Sequence edits to a minibinder against the phosphatase PhoE

The target is the broad specificity phosphatase PhoE from Pseudonocardiaceae, possibly one domain of it: MRLHLLAHAATTASRHARFPADEPLDDGGRRAASALAGVLAPPELLWCGPTRRCRETAELALPGRPVDGDAPAEPDPGAWVGRAPDDLAVEDPATLQAWLTDPDAAPPRGESLGALLGRVGAWMDALPRTDRAVVLAVVDPPVVRAAVAHALGAGPPGAWRVDVAPLSRCVLTGGDGRWNLRLG

The starting design is a 66-residue minibinder: MSFEEKVEELIKDLSEENREIGRIMFYRFRALVSDYSDPEVRKKSMNVFLVFLKAWAKEALKEENQ

Structure prediction before any mutation:
Amino acid sequence: MRLHLLAHAATTASRHARFPADEPLDDGGRRAASALAGVLAPPELLWCGPTRRCRETAELALPGRPVDGDAPAEPDPGAWVGRAPDDLAVEDPATLQAWLTDPDAAPPRGESLGALLGRVGAWMDALPRTDRAVVLAVVDPPVVRAAVAHALGAGPPGAWRVDVAPLSRCVLTGGDGRWNLRLG
Amino acid sequence: MSFEEKVEELIKDLSEENREIGRIMFYRFRALVSDYSDPEVRKKSMNVFLVFLKAWAKEALKEENQ
Repeated sequence: MRLHLLAHAATTASRHARFPADEPLDDGGRRAASALAGVLAPPELLWCGPTRRCRETAELALPGRPVDGDAPAEPDPGAWVGRAPDDLAVEDPATLQAWLTDPDAAPPRGESLGALLGRVGAWMDALPRTDRAVVLAVVDPPVVRAAVAHALGAGPPGAWRVDVAPLSRCVLTGGDGRWNLRLG
Repeated sequence: MSFEEKVEELIKDLSEENREIGRIMFYRFRALVSDYSDPEVRKKSMNVFLVFLKAWAKEALKEENQ
């Protein structure tokens, strides 16, 4: 299987440095996603995360193409939804420190990095190894980080070392619990 | 001076264990803000992180000297 992970296009949350709720793409994000139309090689299967930003990215990048299935959701931000990391650093430095240093720490009522890695890894390992299935999955940056870390056996520290820009593309090849990161 | 160099300067007097914790916090905060599409917002957020890190390093050094 060739699993292409496409990070969603920019939103107003990313422009204002906030943990996202379910904001739409911003104008720049919509233009950038639309620019992929007719350029992006059509996948055999199109999977999409549950957020508005993922759905809008998929529709603009592959107009008229029905979504064939679900992709993993972003980590639940819990009580941090809509908050700026800057404000958390001032208002609750101990909770931010714990979250930055402990993969099992979570935002209040949210999901930890460890939990995200576990469920994204399980999702990847349930996918069959096939030589000809090309899948495009439109996802959130934390899902891309988790997928790369899982494929490389890098764990939580490795996930934090993967930078994911809007509309970046990552290719993973494999299935049946064995994955390679493809560059180029 | 890069943010990496600024971080190393802030943590330089700490134990090896605490310097590593400081670096872990830096890389994870940097990953968080890498999702921001506006370079000025990213830079502002990293400067706030340096203020947070400086306060943390001051308390960590105080505890090491007790």

The site combines a largely hydrophobic surface (target Pro85, Ala89, Pro93, Leu96, Trp99, Leu100 and Trp160) with charged residues (target Asp86, Arg145 and Asp163). Binder helix 2 lies against target Pro85, Leu100 and Trp160, the following loop reaches target Arg145 and Ala17, and helix 3 runs past target Asp86 toward Gln97. All structures and binding effects described here are computed predictions and have not been measured. Each round edits the working design, meaning the best binder so far.

1. Tyr27→Phe in helix 2 and Glu59→Lys in helix 3 replace residues with no stable target contact. The predicted result is an improvement, and both edits enter the working design. Neither new side chain engages the target, although binder Val41 moves from target Ala17 to His16 and binder Tyr36 leaves target Pro85. These contacts do not explain the gain.

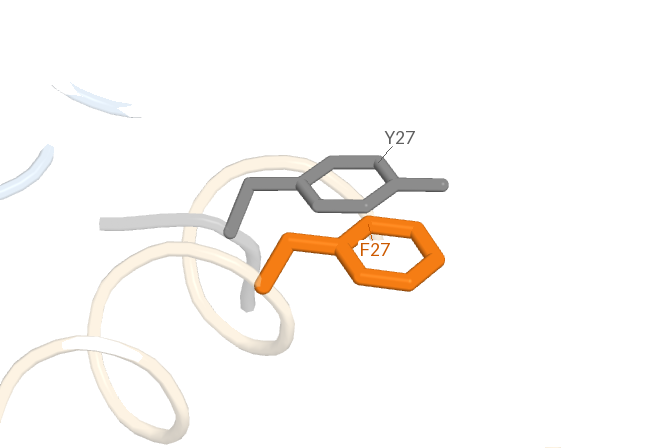
Tyr27→Phe, with the old side chain gray and the new one orange; target residues, blue in other close-ups, are too distant to be drawn. Throughout, dashed lines are the polar contacts of just the one model drawn; the description keeps to bonds found in a majority of the models.

2. Phe29→Tyr alters a helix 2 ring resting on target Pro85, Leu96 and Leu100, while Ser45→Gly removes a helix 3 side chain touching target Asp86. When the pair is modeled, the complex is strongly destabilized, and neither edit is kept. Tyr29 hydrogen-bonds to Asp86 but loses Leu96, and Gly45 only grazes Asp86. The hydroxyl may pull the ring from its hydrophobic seat, and glycine may weaken the helix.

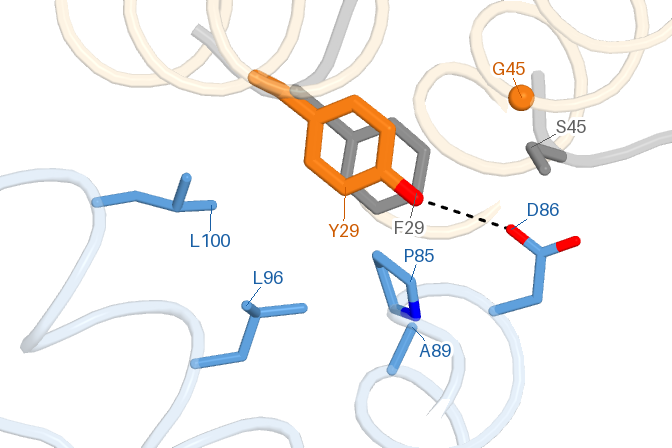
Phe29→Tyr and Ser45→Gly with target Pro85, Asp86, Leu96 and Leu100.

3. Arg28→Met replaces a helix 2 residue that lies against target Leu100 and Trp160 and hydrogen-bonds to the Leu100 backbone. Asp35→Phe replaces a loop residue that pairs with target Arg145 and bonds to the Val164 backbone, near the like-charged Asp163. The computed effect on binding is strongly negative, and the edits are dropped. Met28 retains the packing and Phe35 gains neighbors including target Pro141 and Pro166, but this apparently cannot replace the lost polar bonds.

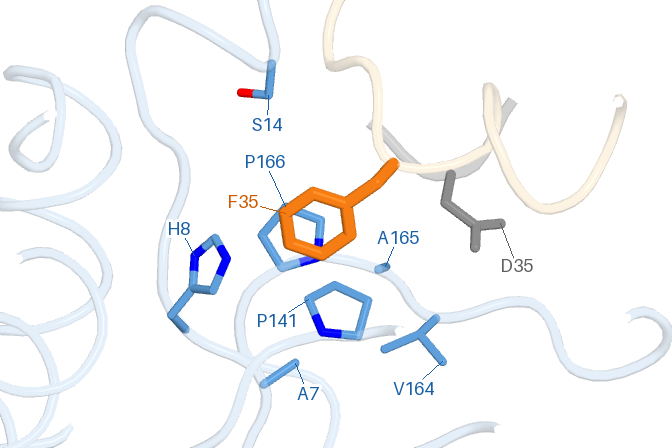
Asp35→Phe with target His8, Pro141, Val164, Ala165 and Pro166.

4. Phe52→Ile changes the helix 3 ring that spans target Ala89, Pro93 and Gln97. A large impairment is predicted, so Phe52 stays. Ile52 reaches only Ala89, the binder shifts, and its Arg28 loses the bond to target Leu100. The smaller, branched side chain probably cannot cover this surface.

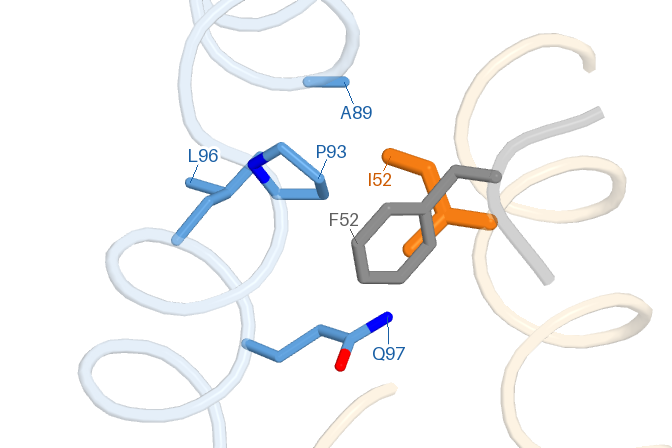
Phe52→Ile with target Ala89, Pro93, Leu96 and Gln97.

5. Ser37→Pro edits a loop residue that brushes target Ser14, Arg15 and Ala17. In the model, the stability of the complex is essentially unaffected, and the working design keeps serine. Pro37 settles against target Ala10, Ser14, Arg15 and Pro166, while binder Ser34 gains hydrogen bonds to target Arg145 and Val164. Binder Val41 loses target His16, which may offset these additions.

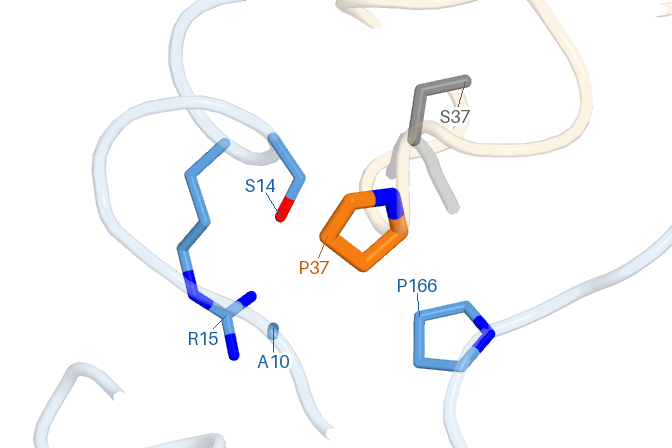
Ser37→Pro with target Ala10, Ser14, Arg15 and Pro166, the old binder overlaid on the new pose.

6. Leu32→Arg changes a helix 2 residue nestled among target Pro85, Trp99 and Trp160, and Tyr36→Phe a loop residue touching target Ser14 and Pro166. The expected effect on binding is strongly negative, and both are discarded. The binder moves, with Arg32 contacting target Phe19, Trp99 and the Arg18 backbone, and Phe36 meeting target Ala17. A charge probably suits the hydrophobic surroundings of Leu32 poorly, though either edit could contribute.

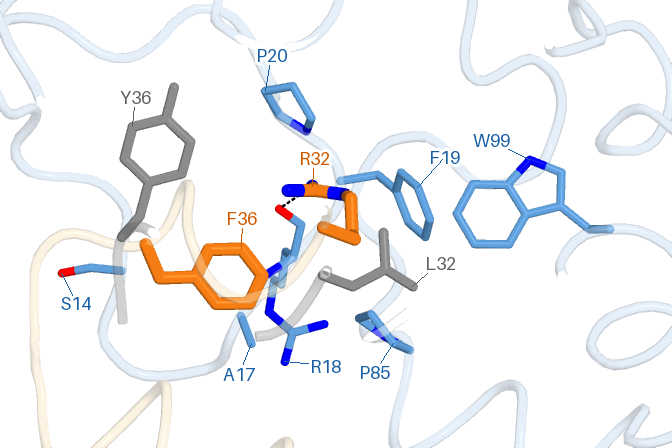
Leu32→Arg and Tyr36→Phe with target Ala17, Arg18, Phe19, Pro85 and Trp99.

7. Arg28→Ile replaces the hydrogen-bond donor to target Leu100, and Phe52→Gln the ring over target Ala89, Pro93 and Gln97. The prediction is a severe impairment, and the working design stands. The variant cannot be placed reliably on the target, so its contacts are unknown. Both helices may lose an anchor at once.

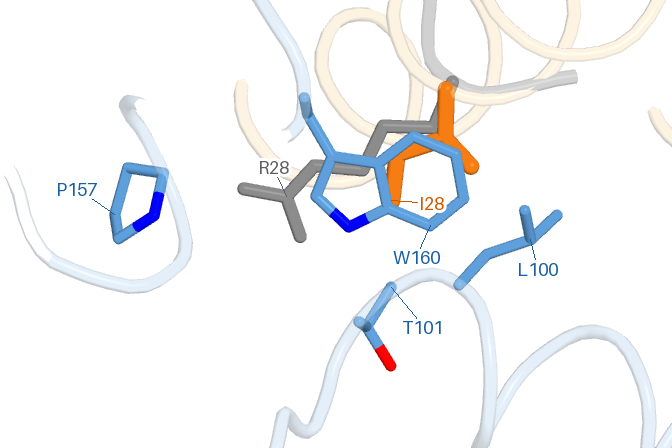
Arg28→Ile, overlaid on the earlier design's pose, with target Leu100, Thr101, Pro157 and Trp160.

8. Ile24→Tyr enlarges a helix 2 residue that skims target Leu100, and Val41→Ser shrinks a helix 3 residue touching target His16. When these edits are modeled, the complex is greatly destabilized, and neither is retained. Tyr24 contacts target Leu100, Thr101, Pro157 and Trp160, while binder Arg28 switches its bond to the target Trp99 backbone and Ser41 loses His16. The new ring may crowd Arg28 out of position.

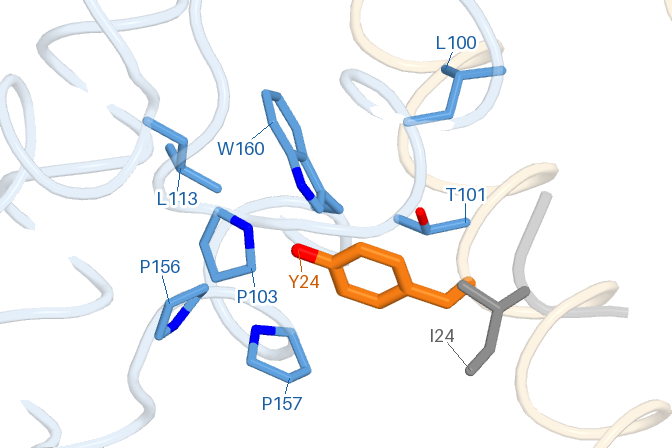
Ile24→Tyr with target Leu100, Thr101, Pro157 and Trp160.

9. Phe29→Gly and Ala31→Gly remove helix 2 side chains, the first touching target Pro85, Leu96 and Leu100, the second target Trp160. Their predicted effect on binding is strongly negative, and both are set aside. Gly29 scarcely reaches Leu100, although the Gly31 backbone bonds to target Arg145. Lost hydrophobic packing and a more flexible helix are plausible causes.

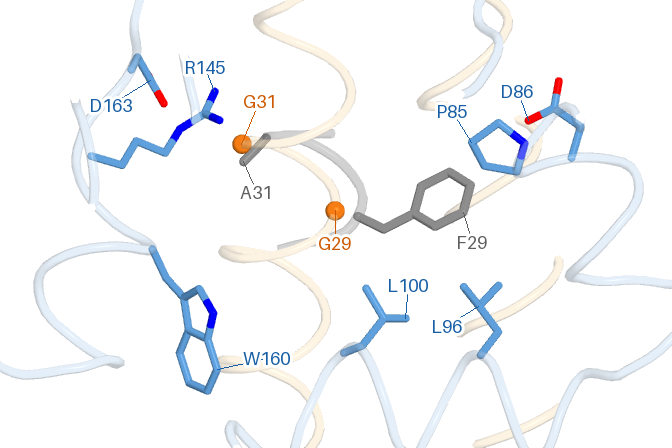
Phe29→Gly and Ala31→Gly with target Pro85, Leu96, Leu100, Arg145 and Trp160.

10. Val33→Gln edits a helix 2 residue in marginal contact with target Ala17 and Pro85, and Ser45→Tyr the serine beside target Asp86. A large impairment is computed, and the pair is dropped. Gln33 finds no lasting partner, Tyr45 lies on Ala17 and Pro85, and binder Leu32 loses Pro85. The bulky ring may compete with Leu32 for that surface.

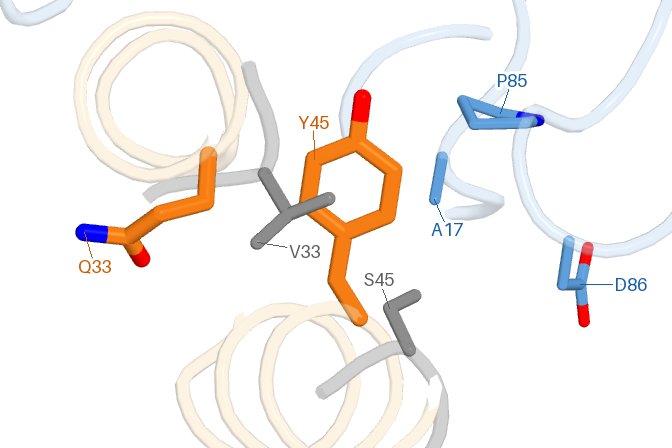
Ser45→Tyr and Val33→Gln with target Ala17, Pro85 and Asp86.

11. Leu32→Met changes the residue against target Pro85, Trp99 and Trp160, and Tyr36→Leu the one against target Ser14 and Pro166. The modeled complex is strongly destabilized, so neither edit is carried forward. In a shifted pose, Met32 trades Trp160 for target Phe19, Leu36 moves to target Ala17, and binder Arg28 loses its bond to target Leu100. Shape, beyond hydrophobicity, seems to matter at one or both positions.

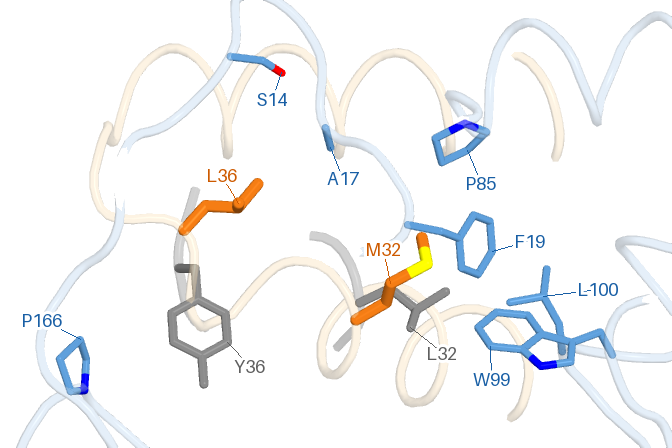
Leu32→Met and Tyr36→Leu with target Ala17, Phe19, Pro85, Trp99 and Pro166.

12. Arg30→Lys alters a helix 2 residue that pairs with target Asp163 in the starting design but has no stable contact in the working design. The predicted effect on binding is positive, and the edit is adopted. Lys30 keeps the positive charge and likewise has no steady partner, so the contacts leave the gain unexplained.

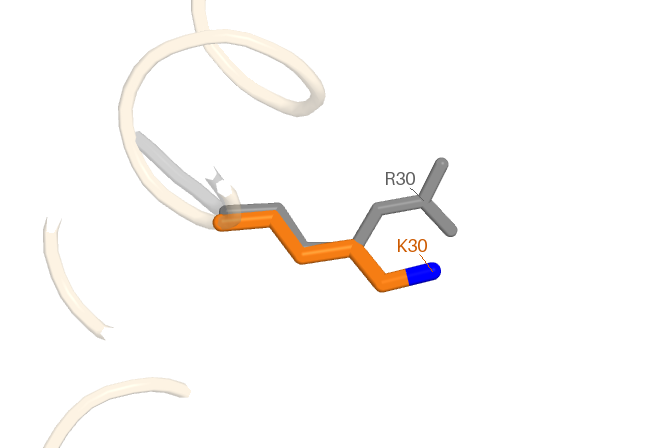
Arg30→Lys, with no target residue near enough to be drawn.

13. Phe52→Val replaces the ring on target Ala89, Pro93 and Gln97. The expected result is a large impairment, and Phe52 remains. Val52 touches only Gln97 and the binder shifts, separating its Phe29 from target Leu96 and its Leu32 from target Trp160. New salt bridges to target Asp163 and Arg145 do not compensate. As with isoleucine, a smaller side chain seems unable to hold the pose.

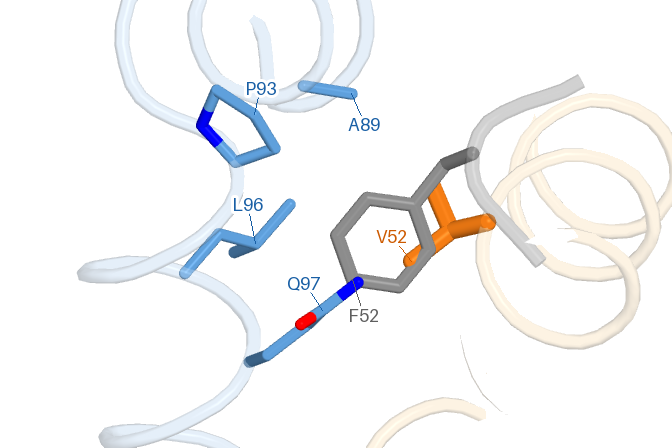
Phe52→Val with target Ala89, Pro93, Leu96 and Gln97.

14. Phe29→Trp enlarges the ring on target Pro85, Leu96 and Leu100, while Lys44→Glu reverses a helix 3 charge paired with target Asp86. When both are modeled, the complex is greatly destabilized, and they are discarded. Trp29 keeps the same neighbors, but the Asp86 salt bridge and the bond from binder Arg28 to Leu100 disappear. Charge repulsion, crowding by the larger ring, or both may be responsible.

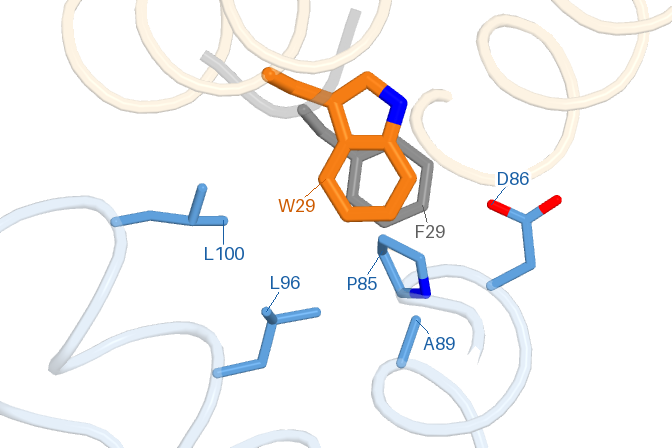
Phe29→Trp with target Pro85, Asp86, Leu96 and Leu100.

15. Met25→Tyr edits a helix 2 residue lying on target Gln97, Leu100 and Thr101, and Trp56→Phe a helix 3 residue grazing Gln97. The computed effect on binding is positive, and both join the working design. Each new residue keeps its predecessor's contacts, and binder Tyr36 gains target Val164. A rigid ring at position 25 may cover the patch better than methionine, but the edits are not tested separately.

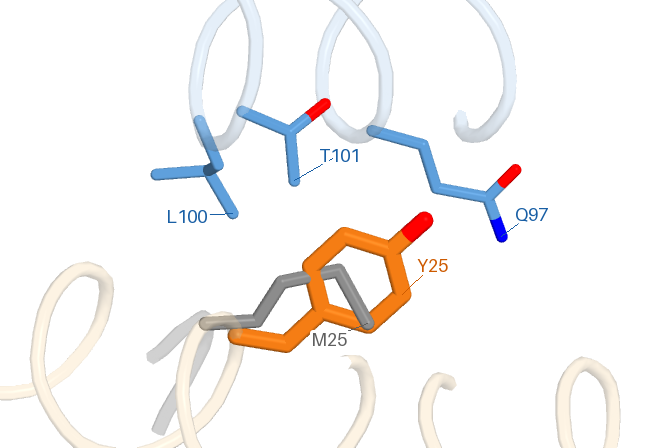
Met25→Tyr with target Gln97, Leu100 and Thr101.

16. Leu32→Gly removes the side chain between target Pro85, Trp99 and Trp160. A severe impairment is predicted, and leucine is retained. No reliable binding arrangement emerges. Because this edit is made alone, it suggests that Leu32 is a central anchor, through its fit, its support of the helix, or both.

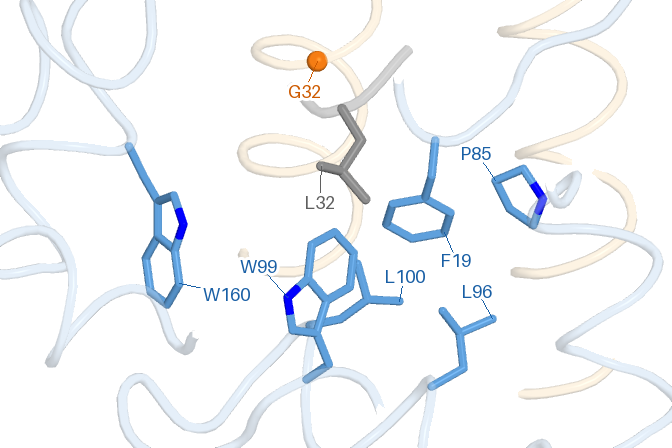
Leu32→Gly with target Phe19, Pro85, Trp99 and Trp160.

17. Tyr25→Gln replaces the ring on target Gln97, Leu100 and Thr101, and Val41→Leu lengthens the residue on target His16. The modeled complex is strongly destabilized, and neither edit is kept. Gln25 retains only Thr101, while Leu41 still meets His16. Reduced packing at position 25 is a likely cause, though the binder loop also loses contacts with target Ala17 and Val164.

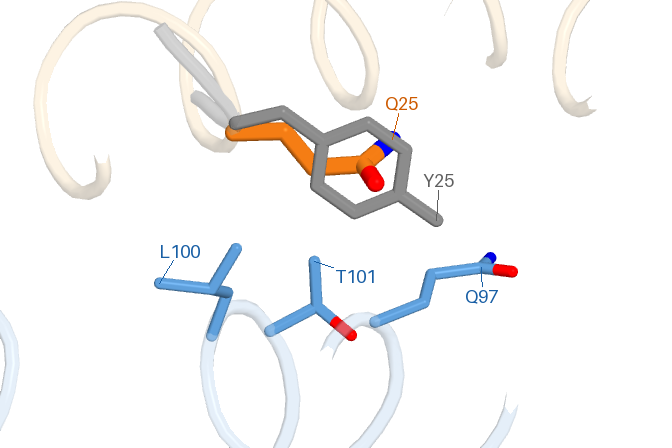
Tyr25→Gln with target Gln97, Leu100 and Thr101.

18. Arg28→Phe changes the residue that lies along target Leu100 and Trp160 and bonds to the Leu100 backbone. The predicted effect on binding is strongly negative, and arginine stays. The model yields no dependable placement for the variant. As with methionine and isoleucine, a nonpolar side chain presumably cannot supply both packing and a hydrogen bond.

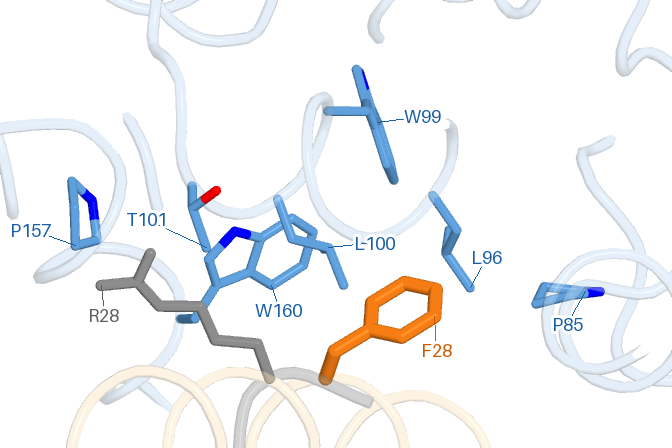
Arg28→Phe with target Trp99, Leu100, Thr101 and Trp160.

The best design carries Met25→Tyr, Tyr27→Phe, Arg30→Lys, Trp56→Phe and Glu59→Lys, has a confidently modeled interface, and is predicted to bind far better than the starting design.

Final sequence: MSFEEKVEELIKDLSEENREIGRIYFFRFKALVSDYSDPEVRKKSMNVFLVFLKAFAKKALKEENQ

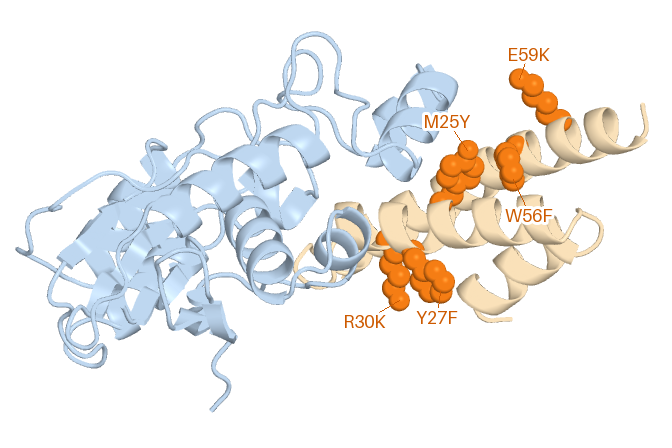
The final complex, with the target pale blue, the binder pale orange and the side chains that differ from the start as orange spheres.

The predictions favor a binder that fits the target's hydrophobic surface closely through Arg28, Leu32 and Phe52, each supported by an edit made alone. Position 28 calls for a long hydrogen-bond donor that lies along target Trp160 and reaches the Leu100 backbone. Position 32 suits leucine against target Pro85, Trp99 and Trp160, and position 52 an aromatic ring across target Ala89, Pro93, Leu96 and Gln97. Paired edits suggest, less firmly, keeping binder Tyr25 on target Gln97, Leu100 and Thr101, binder Phe29 on target Pro85 and Leu96, binder Tyr36 by target Pro166, and a positive binder Lys44 opposite target Asp86.

The predictions disfavor glycine in the contacting helices, smaller side chains at position 52, nonpolar ones at position 28, and added bulk that disturbs these anchors, even where it creates new contacts. The predicted gains come from edits that leave the anchors in place, most of them at the edge of the interface or outside it.